# Design review: an antibody Fv against redox-active disulfide protein 2

Target, bacterial redox-active disulfide protein 2: MEIRILGPGCPRCHEVEKRTINVLAQLSVAADVQKISDIKKIMEYSIIGTPGLVINGNVKCSGRIPSLEEIKRWIQEAVA

Starting Fv: VH: QVQLQQSGGGLVQPGGSMKIFCAASGFPDDDINLDWVRQSPEKGLEWVAEIDNDDDDTETYYAESVKGRFTITRDDSKSRMSLQMNSLRAEDTGIYYCSGLEEPIWYWGQGTTVTVSS VL: DIQLTQTPLSLPVSLGDQASISCRSSQSVYDSSSYPIIHWYLQKPGQSPKLLIYKTSERASGVPDRFSGSGSGTDFTLKISSVEAEDLGVYFCSQNMDWITFGGGTKLEIK

The predicted pose of the binder on its target:
């Protein structure tokens, strides 16, 4: 499972990373989690702003902080 | 249908306090972040504060111009938020909008006027 | 903060004219290589802002083809190919690559 967190390192972007790692630990799911701050790479994704959360190449949200329940749902869907 | 219904506001003296409210309904997911954005003739549209929708570890964020004076809170139902505004200044005068994102649409409430004047 | 500077502040037009509104962004405070994705809103008198263009060039649902957005780097433009009466109001650019910020607004009005 590949997870990408899109953003310039702002406080909201750090919160998304923290929540994602927390949910992965709760579910005992291994994932390759990387932060992407290069604007050229960020612009390869169809987003409305940062932070962005991408799982296996699919943008799950952008421009907001997703809840723990949303992240849990998306990770569970990706492992099924 | 998505709706952001605002209440509160009015006239207050400099140094005073006021609380304004926003009720969100009709979002497909109750897990939206809610924001306050204000509008004034001098500064136009200005982001004020954001609160997330996390029961256990709620995060709040403030513009530098209001940090320490304003407090955003969200009730246990997650559908309503408030903005407590303390130590109000004339430059805080404006129309306050609540806003929520349901990608790609930013929804806006109807606006609540806050006037800070002696 | 990412600052957005709009020009002009007021744009008087005749119906049927082409209109062009400029938005220039500063760089992100967190990473000097970051450039904001620009959104455009229209605020008609007595109403809250409504989304017109998102991600620089994408029209929101129901927005007519006469509206187009473009830009790269720090320079962004909204164009209206033939202004209609319903297009009058104040136009704002915005970004959400950091905290949401807005341009100062451009009032599109009749000569």
């Amino acid at each position: 499972m590949e997870i990408r967190i899109l953003g310039p390192g702002c406080p909201r972007c750090h919160e998304v990373e923290k929540r994602t790692i927390n949910v992965l630990a709760q579910l005992s799911v291994a994932a390759d989690v990387q932060k992407i701050s290069d604007i050229k790479k960020i612009m390869e994704y169809s987003i409305i702003g940062t932070p962005g959360l991408v799982i296996n190449g699919n943008v799950k949200c952008s421009g907001r902080i997703p809840s723990l329940e949303e992240i849990k749902r998306w990770i569970q869907e990706a492992v099924a | 249908q998505v709706q952001l219904q605002q209440s509160g506001g009015g006239l207050v003296q400099p140094g005073g306090s006021m609380k304004i409210f926003c009720a969100a309904s009709g979002f497909p997911d109750d897990d939206i972040n809610l924001d306050w954005v204000r509008q004034s003739p001098e500064k136009g549209l200005e982001w004020v504060a954001e609160i997330d929708n996390d029961d256990d570890d709620t995060e709040t964020y403030y513009a530098e111009s209001v940090k320490g004076r304003f407090t955003i809170t969200r009730d246990d139902s997650k559908s309503r938020m408030s903005l407590q505004m303390n130590s109000l200044r004339a430059e805080d005068t404006g129309i306050y909008y609540c806003s929520g994102l349901e990608e790609p649409i930013w929804y806006w409430g109807q606006g609540t006027t806050v006037t800070v004047s002696s | 903060d990412i600052q957005l500077t709009q020009t002009p502040l007021s744009l008087p037009v005749s119906l049927g004219d082409q209109a062009s509104i400029s938005c220039r962004s500063s760089q992100s405070v967190y990473d000097s290589s970051s450039y904001p994705i620009i959104h455009w809103y229209l605020q008609k008198p007595g109403q809250s802002p409504k989304l017109l263009i998102y991600k620089t060039s994408e029209r929101a649902s129901g927005v007519p083809d006469r509206f187009s957005g473009s830009g790269s780097g720090t320079d962004f433009t909204l164009k209206i190919s033939s202004v209609e009466a319903e297009d009058l109001g104040v136009y704002f650019c915005s970004q959400n690559m950091d905290w949401i910020t807005f341009g100062g607004g451009t009032k599109l009005e009749i000569k």

The site centres on two target loops, Ser46 to Thr50 and Gly63 to Ser67, which offer exposed backbone and the hydrophobic side chains of Ile47, Ile48 and Ile65. On one side, a target helix presents Ile39 and Met43 to VL. On the other, a helix presents the charged Arg12, Glu15, Lys18 and Arg19, mostly to VH.

All structures and binding changes here are computed, and none is confirmed by measurement. Binder residues are labelled VH or VL, and numbering runs sequentially along each chain.

## 1. VL W99Y

VL Trp99, in CDR-L3, lies against target Pro11 and Arg12, and the edit gives it a smaller aromatic ring. The W99Y variant is predicted to keep about the affinity of the starting Fv, which remains the working design.

Tyrosine still meets target Arg12 but loses Pro11. The extra reach of tryptophan therefore seems to add little.

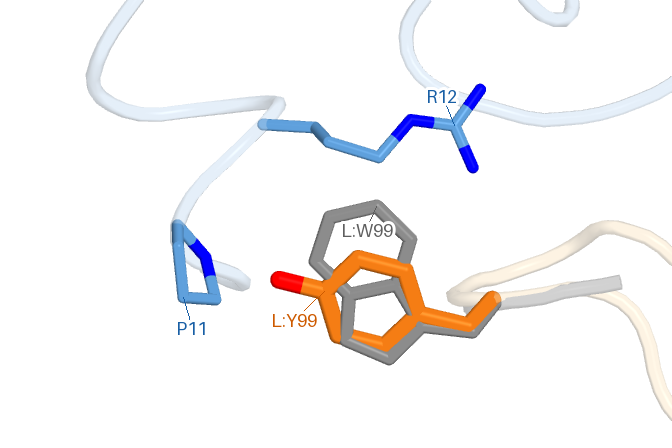
VL W99Y, with the old side chain in gray, the new one in orange, and target Pro11 and Arg12 in blue. Only one of the repeated predictions is pictured each time, with dashes for its possible hydrogen bonds; the description keeps to bonds found in a majority of the models.

## 2. VH D52Q

VH Asp52, in CDR-H2, forms a salt bridge with target Arg19 but also sits near the like-charged Glu15. Changing it to neutral glutamine makes the Fv bind much the same in the prediction, and the edit is not kept.

Glutamine rests against target Arg19 and Ile65. VH Asp54 gains a hydrogen bond to the backbone of target Leu68, and VL Asp31 reaches target Pro8. These gains and the relief of repulsion may offset the lost salt bridge.

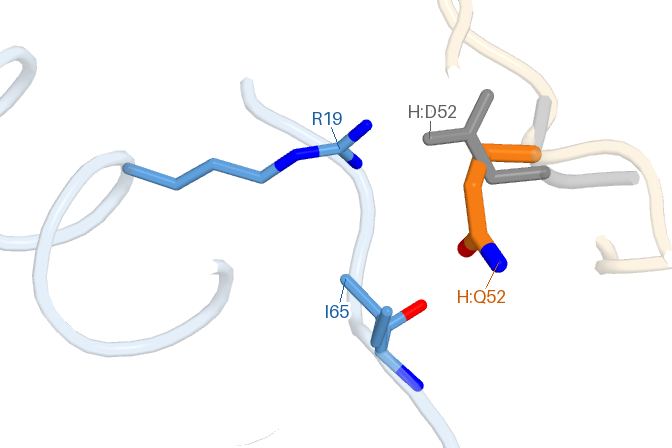
VH D52Q beside target Arg19 and Ile65.

## 3. VL P36V

VL Pro36, in CDR-L1, has no lasting contact with the target. Given valine here, predicted binding rises, and P36V enters the working design.

Valine only grazes target Met43, but its neighbours gain contacts: VL Asp31 with target Ile39, VL Tyr35 with target Lys40, and VL Ile37 with target Ile48. VH Asp31 loses its packing against target Glu70. Proline restricts the backbone, so replacing it may let CDR-L1 settle more closely against the target.

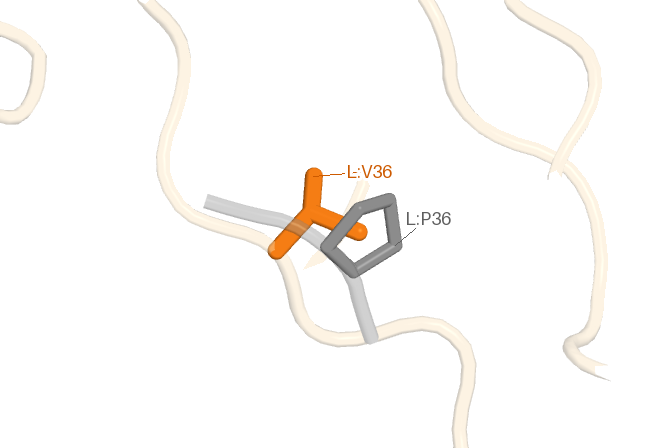
VL P36V, with no target residue near enough to be drawn.

## 4. VL K55P

VL Lys55, in CDR-L2, hydrogen-bonds to target Ser46 and lies along Ile47 and Ile48. After the edit to proline, the computed affinity is lower, so lysine stays.

Proline makes only glancing contact with target Ile47. New contacts from VH Glu103 to target Cys61 and Ser62, and from VH Asp31 to target Glu70, do not compensate. Lysine probably suits this spot because its carbon chain covers the isoleucines while its amine reaches the serine.

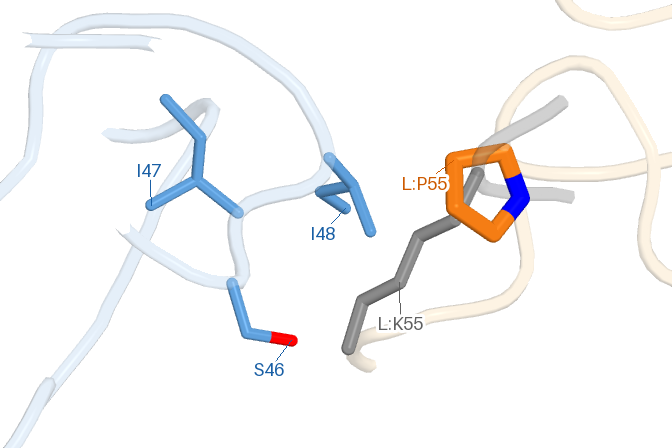
VL K55P with target Ser46, Ile47 and Ile48.

## 5. VH N33D

VH Asn33, in CDR-H1, hydrogen-bonds to the backbone of target Ile65. With the similarly shaped but charged aspartate in place, the Fv is expected to bind worse, and the edit is set aside.

A hydrogen bond to that backbone persists. Elsewhere, VL Ile37 loses target Ile48 and VL Trp99 loses target Pro11, while VH Asp31 regains target Glu70. The local contacts do not explain the result, though another negative charge among already acidic VH loops may be costly.

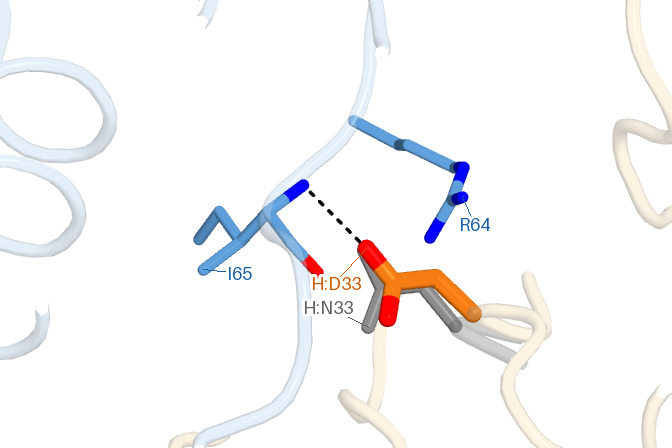
VH N33D next to target Arg64 and Ile65.

## 6. VL I37Y

VL Ile37, in CDR-L1, nestles among target Met43, Ile47 and Ile48. Substituting tyrosine is predicted to yield a far looser binder, and the working design is unchanged.

The variant cannot be placed reliably on the target, so its contacts are unknown. A likely cause is that this hydrophobic patch has too little room for a long, rigid ring with a polar tip.

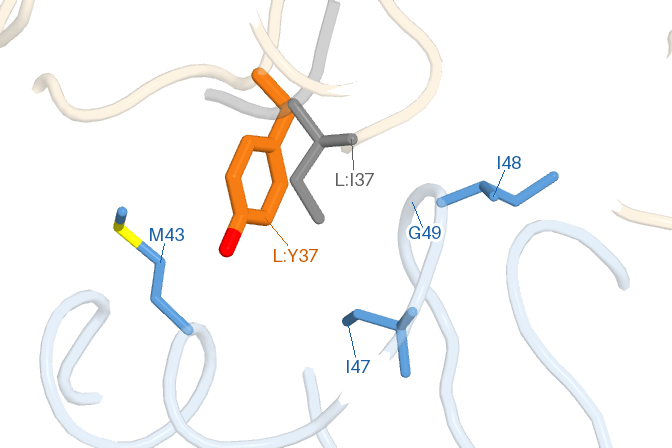
VL I37Y with target Met43, Ile47, Ile48 and Gly49.

## 7. VH E103S

VH Glu103, in CDR-H3, leans against target Ile48, and the edit shortens it to serine. The E103S variant is predicted to lose affinity and is not carried forward.

Serine hardly reaches target Ile48. VL Tyr30 also loses target Pro11, and VL Asp31 comes near the like-charged target Asp38. Glutamate may be useful for its length, which lets it cover the isoleucine, although this edit changes size and charge together.

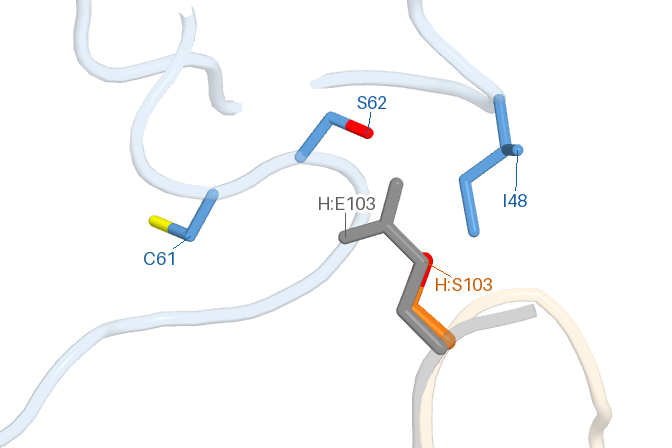
VH E103S near target Ile48, Cys61 and Ser62.

## 8. VL Y54R

VL Tyr54 is a framework residue next to CDR-L2 that just brushes target Ile48. Replacing it with arginine makes modelled binding far worse, so tyrosine is retained.

No dependable bound arrangement emerges, and so light a contact does not explain so large a loss. The ring may support the neighbouring binder loops, or a positive charge may be poorly tolerated beside the hydrophobic target Ile48 and the positive VL Lys55.

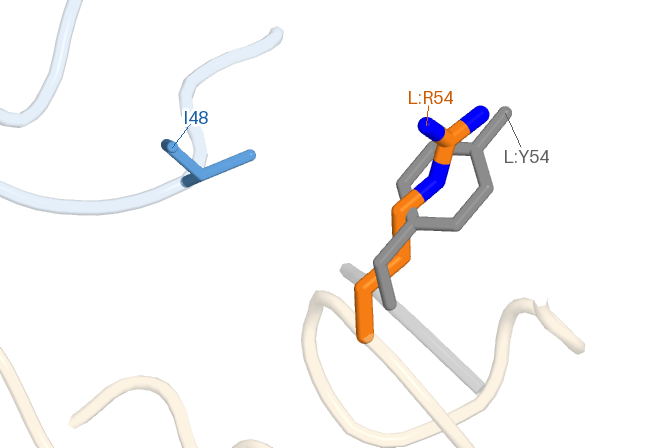
VL Y54R beside target Ile48.

## 9. VH E59R

VH Glu59, in CDR-H2, touches the like-charged target Glu15 and forms a salt bridge with target Lys18. With its charge reversed by arginine, predicted binding stays about level, and the working design keeps glutamate.

Arginine pairs with target Glu15 but now sits close to the positive Lys18. VH Asp31 also gains target Glu70, while VL Trp99 loses target Pro11. Because the target places opposite charges side by side, either binder charge probably earns attraction and repulsion in similar measure.

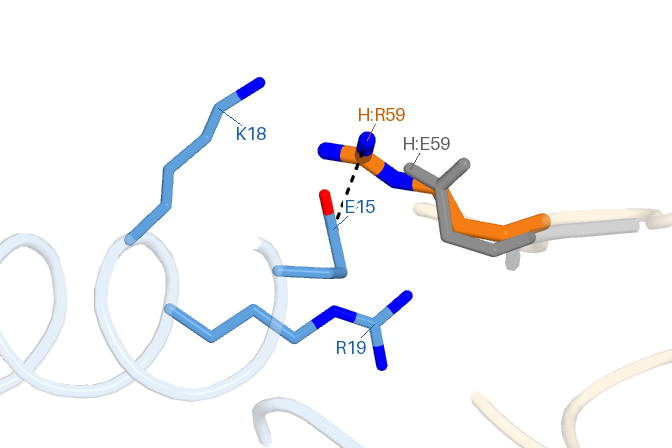
VH E59R, with the old binder laid onto the new pose, near target Glu15, Lys18 and Arg19.

## 10. VL V36I

VL Val36, introduced in step 3, skims target Met43, and isoleucine lengthens it by one carbon. After V36I, the predicted affinity is lower, so valine remains.

Isoleucine touches target Met43 just as lightly. VL Ile37 loses target Ile48, while VH Asp31 and VH Asn53 gain target Glu70 and Ser67 respectively. Taken with the proline result, this suggests that the position acts through the shape of CDR-L1, where side-chain size matters as well as backbone freedom.

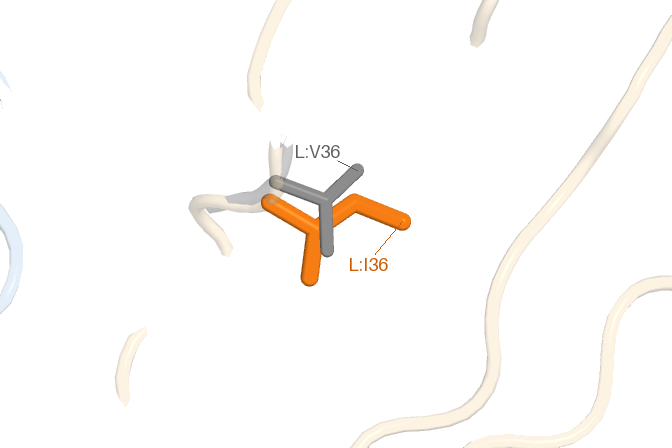
VL V36I, with no target residue close enough to appear.

## 11. VL M97Q

VL Met97, in CDR-L3, contacts target Ile39, Gly49 and Thr50, and its backbone hydrogen-bonds to that threonine. With glutamine in its place, the Fv is expected to bind far worse, and the edit is dropped.

The backbone hydrogen bond survives, but the packing disappears, and the only gain is between VL Asp31 and target Pro8. Glutamine is about as long as methionine, so polarity is the likely problem: an amide is costly to strip of water against a largely nonpolar surface.

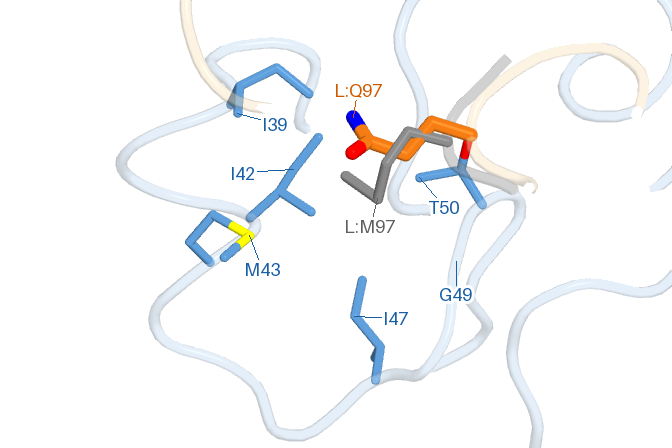
VL M97Q among target Ile39, Ile42, Met43, Ile47, Gly49 and Thr50.

## 12. VH E50I

VH Glu50, in CDR-H2, forms a salt bridge with target Arg12. Putting isoleucine here yields a looser binder in the prediction, and glutamate stays.

Isoleucine finds no stable partner on the target, and renewed contact between VH Asp31 and target Glu70 does not make up for it. Unlike VH Asp52 and VH Glu59, this acid has no like-charged target residue close by, which may be why losing its salt bridge carries a net cost.

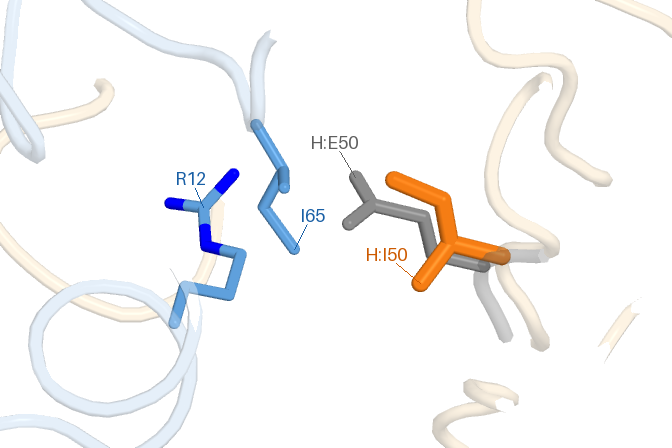
VH E50I with target Arg12 and Ile65.

## 13. VL D31K

VL Asp31, in CDR-L1, rests against target Ile39, and lysine reverses its charge. The D31K variant is predicted to gain affinity, and the edit joins P36V in the working design.

Lysine itself holds no steady contact. VH Glu103 gains a hydrogen bond to the backbone of target Ser62, while VL Tyr30 leaves target Gly9, Cys10 and Pro11. These shifts do not clearly explain the gain. Longer-range electrostatics may contribute, since the aspartate approaches target Asp38 in step 7.

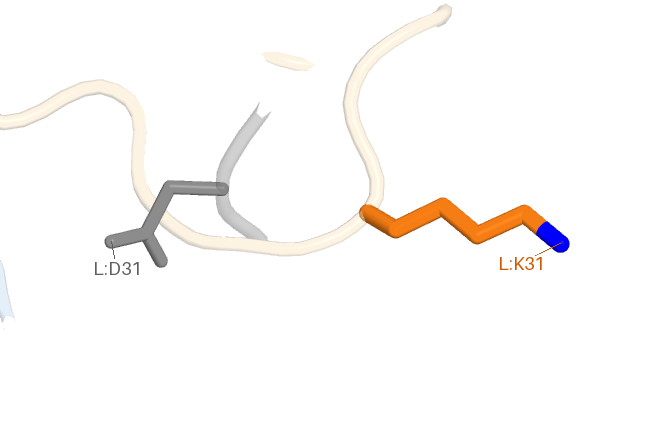
VL D31K, with the old binder laid onto the new pose and no target residue near enough to be drawn.

## 14. VL I37L

In the current working design, VL Ile37 contacts target Met43 and Ile47. Leucine, the same size but branched farther from the backbone, makes computed binding worse and is not adopted.

Leucine keeps these contacts and adds target Ile48, so lost contact is not the explanation. Together with the tyrosine result, this suggests that the patch, or CDR-L1 itself, prefers the particular shape of isoleucine.

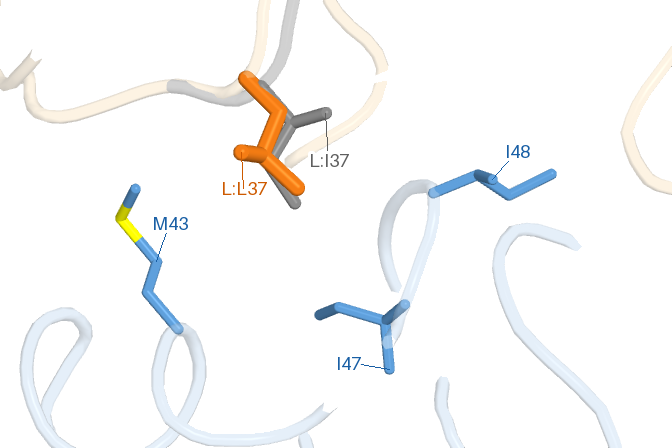
VL I37L against target Met43, Ile47 and Ile48.

## 15. VL N96L

VL Asn96, in CDR-L3, hydrogen-bonds to target Arg12 and the backbone of Gly63, and its own backbone pairs with that of target Thr50. Given leucine here, modelled binding stays about level, and asparagine is kept.

Leucine preserves the backbone pairing and trades the other hydrogen bonds for contact with target Ile48, while VL Tyr35 loses target Lys40. Hydrophobic burial seems to repay roughly what the polar bonds provide.

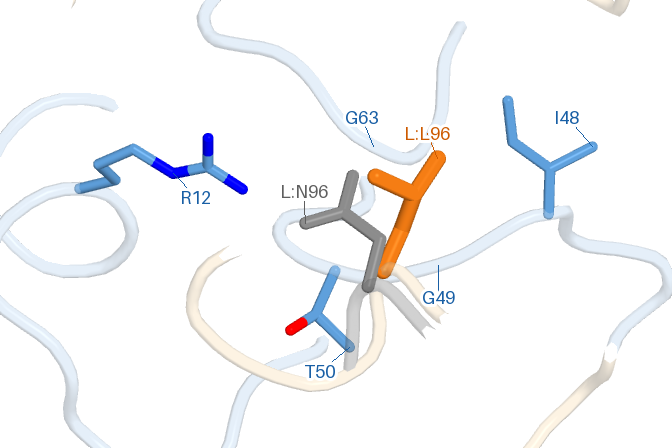
VL N96L with target Arg12, Ile48, Gly49, Thr50 and Gly63.

## The resulting design

The best design carries VL P36V and VL D31K, both in CDR-L1. It is predicted to bind far better than the starting Fv, with moderate confidence in the modelled interface.

Final Fv: VH: QVQLQQSGGGLVQPGGSMKIFCAASGFPDDDINLDWVRQSPEKGLEWVAEIDNDDDDTETYYAESVKGRFTITRDDSKSRMSLQMNSLRAEDTGIYYCSGLEEPIWYWGQGTTVTVSS VL: DIQLTQTPLSLPVSLGDQASISCRSSQSVYKSSSYVIIHWYLQKPGQSPKLLIYKTSERASGVPDRFSGSGSGTDFTLKISSVEAEDLGVYFCSQNMDWITFGGGTKLEIK

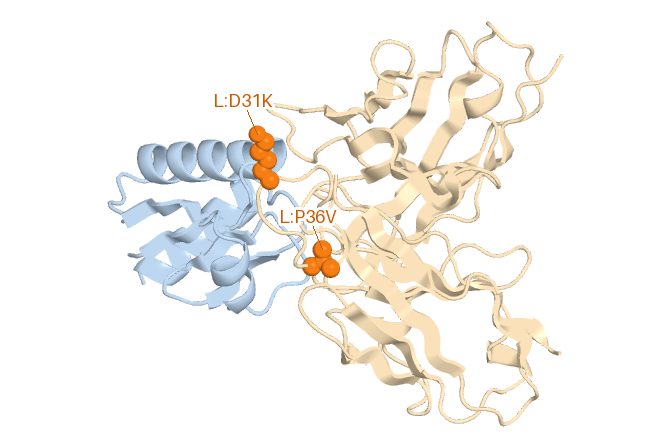
The whole final complex, with the target in pale blue, the binder in pale orange, and the side chains changed from the start as orange spheres.

## What this target wants

The predictions favor closely fitted hydrophobic cover for target Ile39, Met43 and the loop from Ile47 to Thr50. That means methionine at VL 97, isoleucine at VL 37, and the long side chains of VL Lys55 and VH Glu103 around target Ile48, with VL Tyr54 left in place. On the polar side, they favor an acid at VH 50 for target Arg12 and a neutral amide at VH 33. In CDR-L1 they prefer valine at VL 36 and lysine at VL 31, apparently for indirect reasons.

Predicted binding tolerates the alternatives tried at VH 52 and VH 59, which face mixed charges, and at VL 96 and VL 99. The predictions argue most strongly against a bulky ring at VL 37, a polar amide at VL 97 and arginine at VL 54. They also disfavor shortening VL 55 or VH 103, and even the conservative swaps to isoleucine at VL 36 and leucine at VL 37.